The starting design was a 90-residue minibinder directed at a dehydratase from Bacteroidota.

Target sequence: MILKDFTEFKTLLGTTLEPTPWLQVEQKMIDHFAAATKDYQWIHVDQERAKLESPYKSTIAHGFLSIALIPKFLNDALVVSSLKMGYNYGLEEVRFPHPVVEGSFLRGLVHIESAEDQKFNSLKIVWKVTIEIKGVRKPACVARMITIVYE

Starting binder sequence: SEIIEDEGMKLIIEKDEDGDLIIVIIVPSGNKYILFIDPRGNVWLRVEIDHINYDELLEALKVAYRYLKKNGLEKAAEEVLAMIEGLERR

Here is the predicted structure of the unmutated complex.
């Protein structure tokens, strides 16, 4: 969905956007995240050991990889053409109800909870984000994502 | 699990081992809308469809709201009511 400006964006307050396309989380992506974060715990990167010793019989993605995907899912769900820049202000109520097994498909379900005008023609947006796992009842992640964006 | 019928919809209510409440609302079309409610009463929507029917979602949320109010789940009910109000402005 592509919107013109903050005025049009505000017409969507309190609504849930369409689900994003599915994204497959493969071992290569997990390995790149491990390298970027220096988190090489065997449960994420050692496929042979995880097959034998993990309760999931597979490697799993880092929980924080799900958080790191939120900006991608927000962009997949909605683009505001007038937006010049933005930054992540905060996260609230973050939970990881179900692990992301290697090869799983994720998507974002985005709800626009609030938007408040701020100084310097900015908008403080609270997003409620559910990261769904294809075929899995419990979500990978639930979070309130807080962004500040400028026109 | 608890099963309730209201306004031609079926609600399946389950509580998991972590204390999360899951409400599956099955509408007359057969589509499912799912509320994931954490122990603090925060509500997240889930769907099993790729395209949301917003008229269906509105009616499903109204049924969920009645259930939540009747059962004293006030925070979750407030969050669902806000979703209803957002859709009614749409």

All structures and outcomes were computed, not measured, with the effect of each sequence change inferred from how a modelled interface was rated.

The binder's fifth strand ran alongside a target strand, with binder V43, L45 and V47 making backbone hydrogen bonds to target K128, T130 and E132. Binder F36 and W44 lay against a patch that included target P97, V142 and A143. On the other flank, binder I52 met target E18 and P19, and the second helix reached target H111. Salt bridges surrounded these contacts. Each step began from the best design so far, called the parent sequence.

## Step 1: I22->E and I49->T

According to the prediction, the variant with I22->E and I49->T bound about as well as the parent sequence. Binder position 22, in the third strand, traded its packing against target R137 for a salt bridge. Loop position 49 kept its hydrogen bond to target R107, which used the binder's backbone and so needed no particular side chain. Neither replacement was kept.

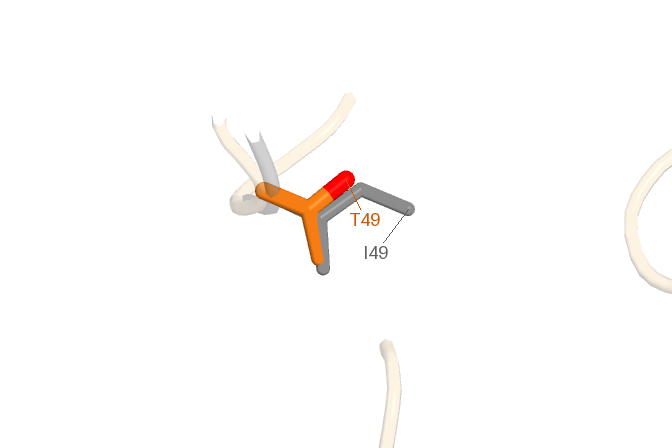
The binder's I49->T replacement, with the old side chain in gray and the new in orange; target residues, blue in close-ups, are too distant to be drawn here. Throughout, dashed lines are the polar contacts of just the one model drawn; some don't hold up in repeat predictions, and the text doesn't count them.

## Step 2: V43->W

For V43->W, the computed verdict was a severely impaired binder. Tryptophan kept the fifth strand's backbone bond to target K128 and added packing against target H111 and K128. However, binder F36 left target P97 and V142 for R137, and binder E79 lost its salt bridge to K128. The large ring probably could not fit without displacing its neighbours. Valine stayed.

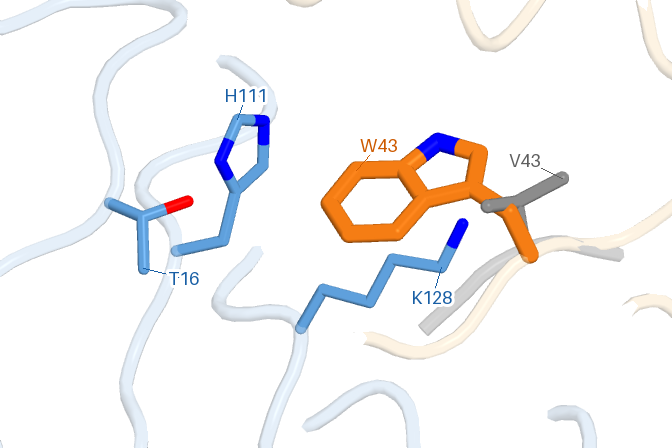
V43->W with target T16, H111 and K128.

## Step 3: H51->R

The predicted effect of H51->R on binding was neutral. This binder loop position only grazed target E18, with either side chain. Arginine can pair with glutamate, but no salt bridge formed in the model, and the parent sequence was retained.

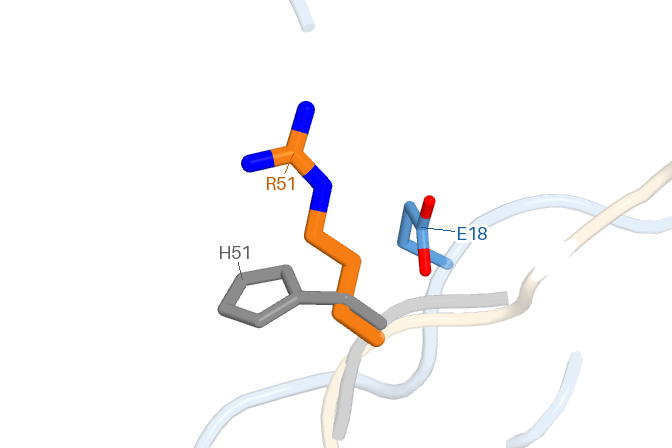
H51->R with target E18.

## Step 4: L87->E

With L87->E, the binder was predicted to be a tighter partner for the target. Near the end of the second helix, leucine had only brushed target G14 and T15. Glutamate rested against T15 and hydrogen-bonded to the backbone of target T16. Binder R90 also gained a bond to that backbone, while binder I52 lost its packing with target E18.

An exposed loop backbone offers polar groups that a leucine side chain cannot satisfy, which may explain the gain. This variant became the parent sequence.

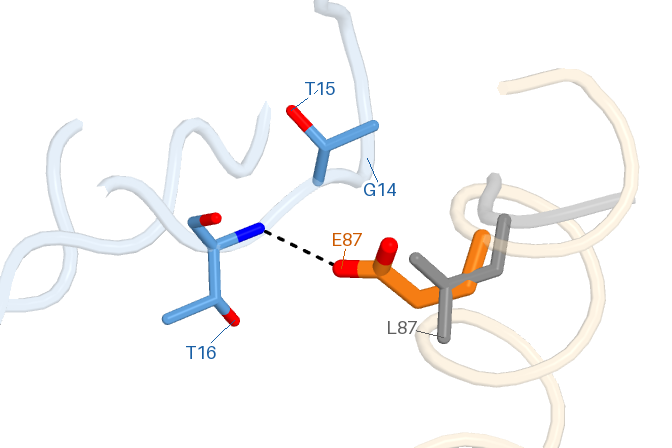
L87->E with target G14, T15 and T16.

## Step 5: F36->V and V47->Y

Together, F36->V and V47->Y badly hurt predicted binding. In the binder's fourth strand, phenylalanine had covered target P97, P139 and V142, whereas valine made no lasting contact. Tyrosine at binder position 47 reached target P19 but lost the backbone bond to target E132. Binder W44 and L45 also lost contacts.

New salt bridges from binder E17 and D18 to target K138 did not compensate. Either the uncovered nonpolar patch or the disturbed strand pairing could have been responsible, and both replacements were discarded.

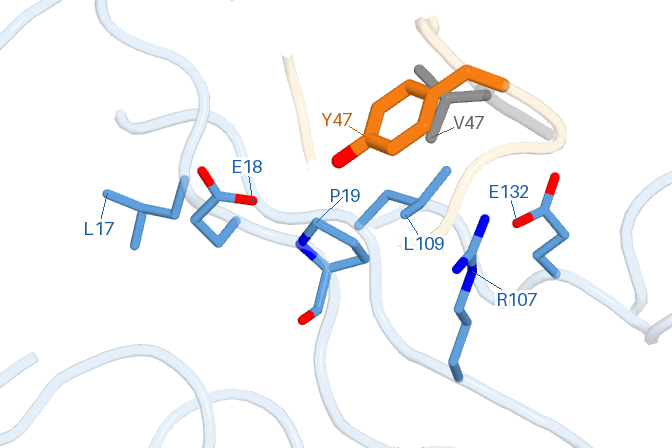
V47->Y with target L17, E18, P19, R107, L109 and E132.

## Step 6: A82->V

The model had the A82->V variant binding much like the parent sequence. Alanine in the binder's second helix was at the margin of contact with target G14, and the slightly larger valine was no more engaged. It was not adopted.

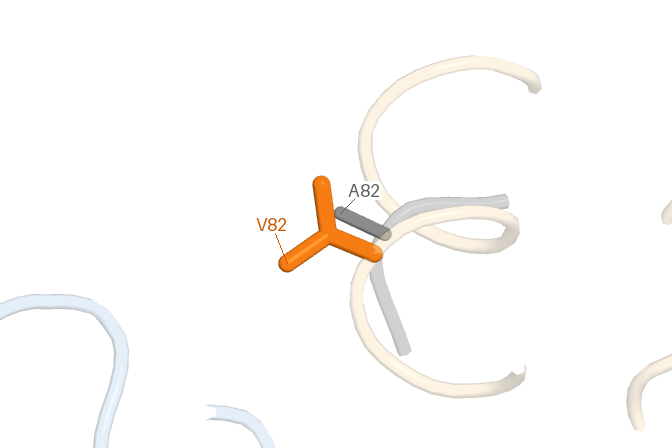
A82->V, with no target residue near enough to be drawn.

## Step 7: R40->K

The predicted verdict on R40->K was an equivalent binder. Lysine preserved the salt bridge from this binder loop to target E93, suggesting that either positive side chain could serve. The parent sequence kept arginine.

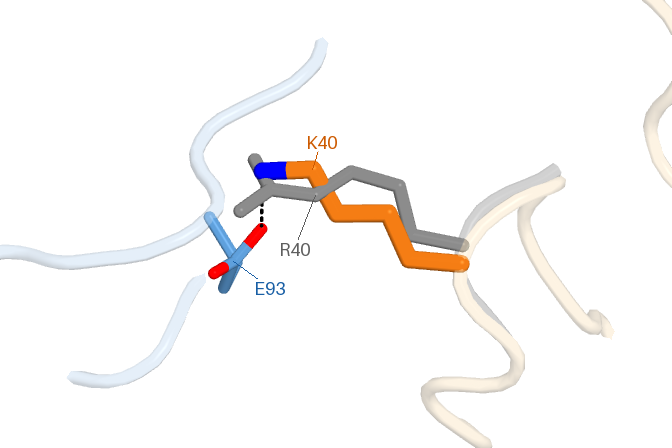
R40->K with target E93.

## Step 8: D20->I

The computed effect of D20->I on binding was negligible. Aspartate in the binder's third strand had formed a salt bridge with target R95. Isoleucine lay against that arginine instead, as did binder D38. Arginine offers a hydrocarbon stem as well as a charge, so one kind of contact may have substituted for the other. The replacement was dropped.

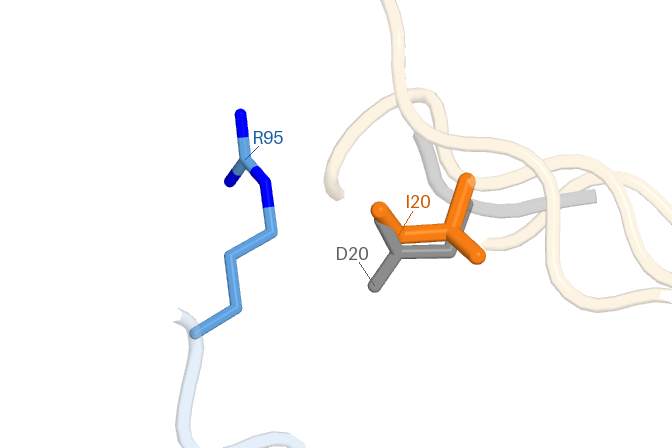
D20->I with target R95.

## Step 9: E48->T

Given E48->T, the binder was expected to be an essentially unchanged partner. Both side chains at this loop position merely skirted target R107, so there was no salt bridge to lose. Binder R46 stopped packing against target R137 without evident cost. The parent sequence stood.

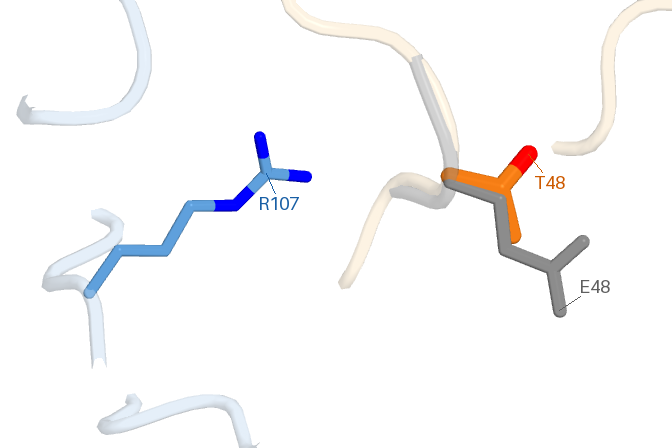
E48->T with target R107.

## Step 10: V47->I and I52->T

The pair V47->I and I52->T sharply weakened modelled binding. Isoleucine at binder position 47 kept the backbone bonds to target R107 and E132 and the packing with target L109. Threonine at loop position 52 kept the backbone bond to target E18 but no longer reached target P19.

Losing nonpolar cover over that proline was a plausible cause, though strain from the extra bulk at position 47 could not be excluded. Neither replacement was carried forward.

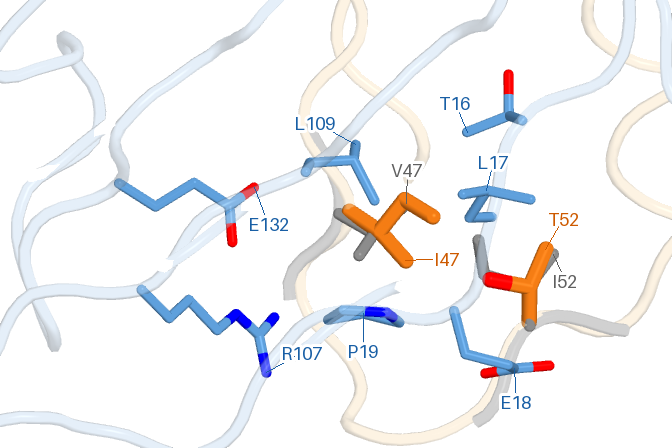
V47->I and I52->T with target T16, L17, E18, P19, R107, L109 and E132.

## Step 11: D38->K and D50->M

In the prediction, the variant with D38->K and D50->M bound far worse than the parent sequence. Lysine in the binder's fourth strand turned a like-charge approach to target E93 into a salt bridge, added a hydrogen bond to its backbone and lay against target R95. But binder R40 lost its own bridge to E93, and binder N42 and E79 lost their links to target R144. Meanwhile, methionine at loop position 50 gave up the salt bridge to target R107.

Relieving a repulsion may simply have displaced an existing partner, but the two replacements could not be judged separately. Both were discarded.

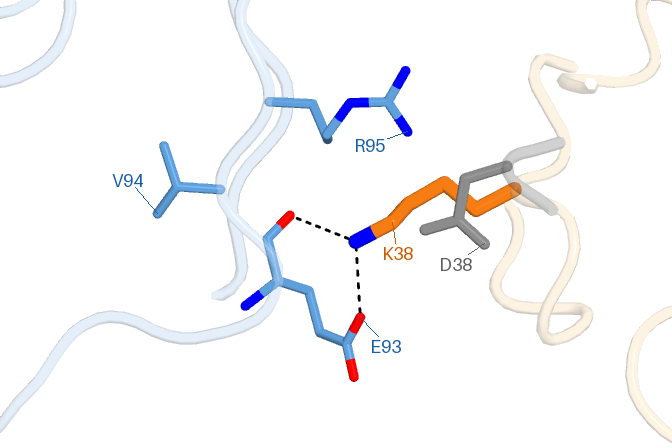
D38->K with target E93, V94 and R95.

## Step 12: W44->F and R46->S

For W44->F with R46->S, the computed verdict was an improved binder. Both positions lay in the fifth strand. Phenylalanine still sat against target K128, V142 and A143, but lacked tryptophan's contact with target E93 and its hydrogen bond to the A143 backbone. Serine stayed against target E132 while giving up arginine's bonds to the backbone of target V136 and R137. Binder I52 regained its packing with target E18, whereas binder D20 lost its bridge to target R95 and binder V47 its contact with target L109.

The contacts, mostly losses, did not explain the gain. Smaller side chains may have let the strands settle more comfortably, but neither replacement could be credited alone. Both entered the parent sequence.

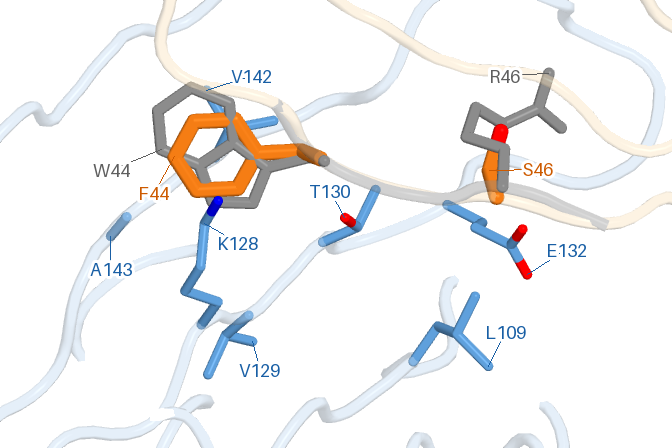
W44->F and R46->S with target L109, K128, V129, T130, E132, V142 and A143.

## Step 13: A82->L

The modelled effect of A82->L on binding was neutral. Like valine before it, leucine at this binder helix position made only glancing contact with target G14, so added nonpolar bulk apparently found little to cover. Alanine remained.

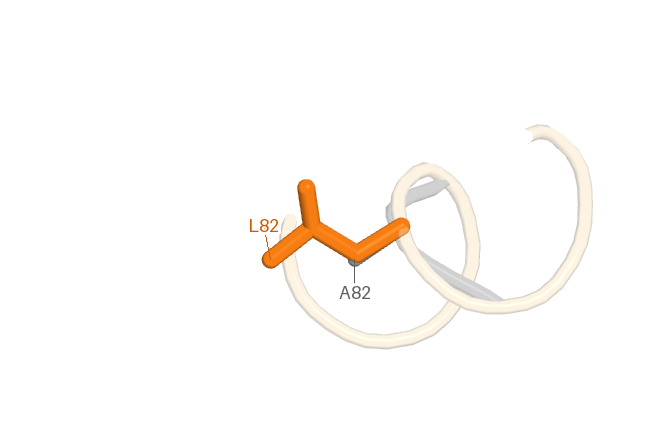
A82->L, with no target residue within drawing range.

## Step 14: L21->I and H51->R

With L21->I and H51->R, the binder was predicted to hold the target about as tightly as before. Binder position 21, in the third strand, had no persistent target contact in either form, and arginine at 51 again only grazed target E18. Binder Y54 lost a hydrogen bond to the E18 backbone with no clear penalty. Neither replacement was retained.

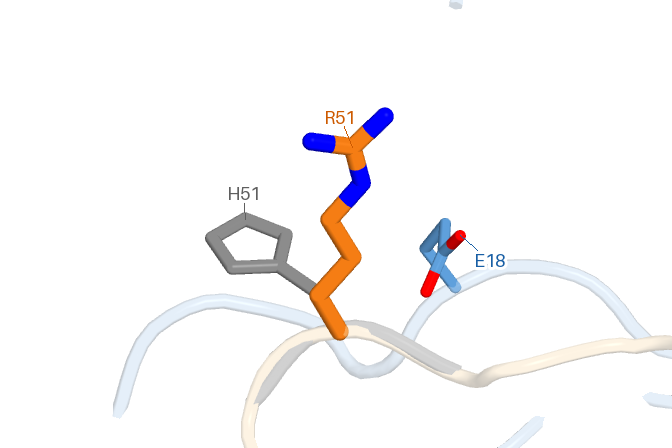
H51->R with target E18.

## Step 15: E7->K and I22->T

The combination of E7->K and I22->T left predicted binding much the same. The charge reversal at binder loop position 7 involved no sustained contact with the target. Threonine at binder position 22 still met target R137 but no longer K138. As in step 1, that position seemed to tolerate a polar residue. The parent sequence was unchanged.

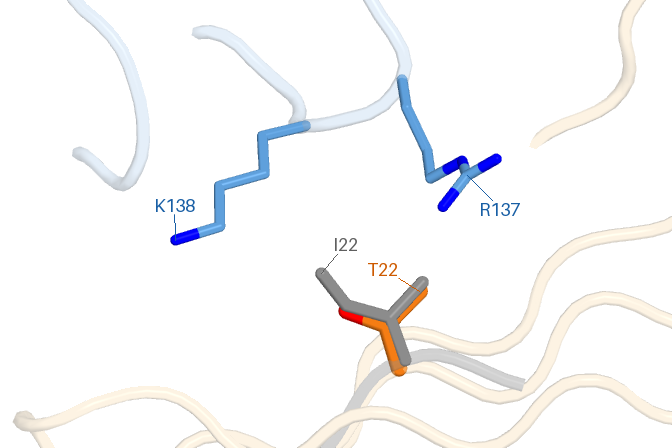
I22->T with target R137 and K138.

## Step 16: E48->H and G86->I

According to the model, the variant with E48->H and G86->I bound worse than the parent sequence. With histidine, binder loop position 48 engaged target E132 and the backbone of target V136. Isoleucine in the second helix pressed against target G14 and T15, which glycine had hardly reached.

Despite these and other added contacts, binder V47 lost its backbone bond to target R107, and binder Y54 lost its bond to target E18. The latter loss had been tolerated in step 14, so a shift at the end of the paired strand was the likelier cause. Either replacement could have been responsible, and both were dropped.

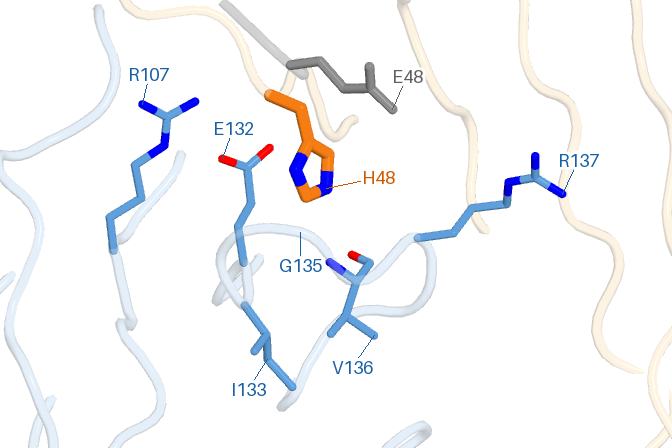
E48->H with target R107, E132, I133, G135, V136 and R137.

## Step 17: F44->I

The predicted verdict on F44->I was an impaired binder. Isoleucine kept contact with target K128 and V142 and picked up T130, but lost A143. Binder I22 and V24 also came away from target R137, and new salt bridges from binder E17 and D20 did not make up the difference. Both aromatic residues at position 44 had reached A143, suggesting that a flat ring suited this surface better than a short, branched chain. Phenylalanine stayed.

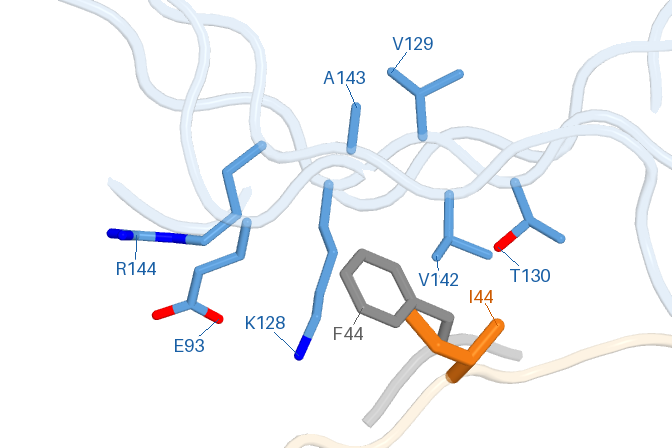
F44->I with target E93, K128, V129, T130, V142, A143 and R144.

## Step 18: L45->I

The expected effect of L45->I on binding was neutral. Isoleucine in the binder's fifth strand kept the backbone bond to target T130 and the packing with target L109, but lost target T16. Binder V47 regained contact with L109, while binder N42 and E79 lost their links to target R144. The strand pairing survived, which may be why the exchange was tolerated. Leucine was retained.

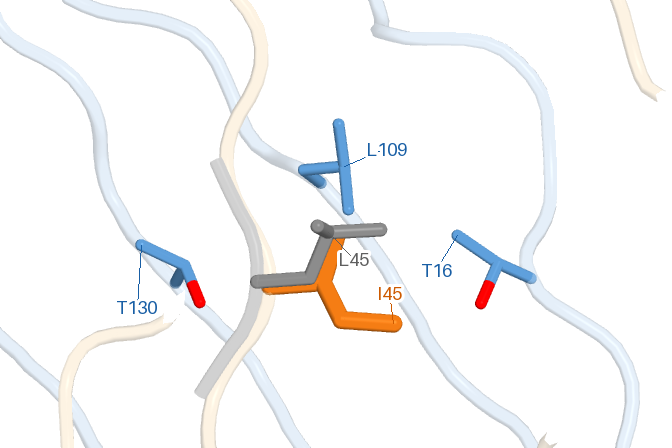
L45->I with target T16, L109 and T130.

## The resulting design

The best design overall came from step 12 and carried L87->E, W44->F and R46->S. It was predicted to bind better than the starting design, and its interface was modelled with confidence.

Final binder sequence: SEIIEDEGMKLIIEKDEDGDLIIVIIVPSGNKYILFIDPRGNVFLSVEIDHINYDELLEALKVAYRYLKKNGLEKAAEEVLAMIEGEERR

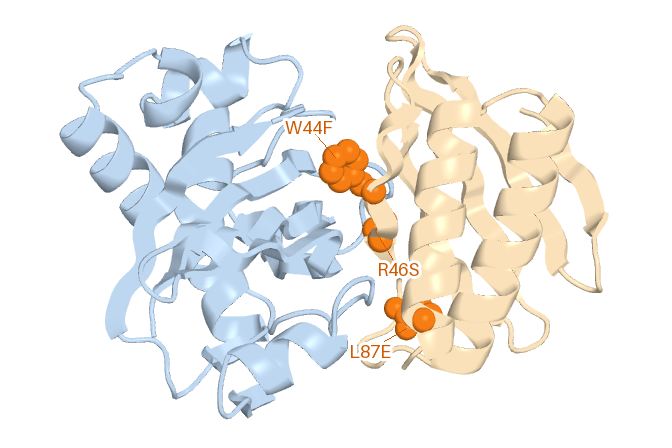
The whole final complex, with the target in pale blue, the binder in pale orange and the side chains that differ from the start as orange spheres.

## What the target wants from a binder

The predictions favored an undisturbed strand pairing, with binder positions 43, 45 and 47 bonded through their backbones to target K128, T130, R107 and E132. Modest aliphatic side chains suited these positions: valine at 43 and 47, and leucine or isoleucine at 45. Position 44 favored an aromatic ring over target V142 and A143, with phenylalanine alongside serine at 46 the best combination tried. At the helix end, glutamate at 87 was preferred to leucine, apparently because it could bond to the backbone of target T16.

Less certainly, since the evidence came from paired replacements, the models favored keeping binder F36 over target P97, P139 and V142, binder I52 against target P19, and binder D50 paired with target R107. Arginine or lysine at binder position 40 served equally opposite target E93, while positions 20, 22, 51 and 82 tolerated the alternatives tried.

The predictions argued against tryptophan at 43 and isoleucine at 44 and, more tentatively, against enlarging position 47 or adding lysine at 38. New contacts were no guarantee of better predicted binding when they came at the expense of the strand pairing or the established contacts beside it.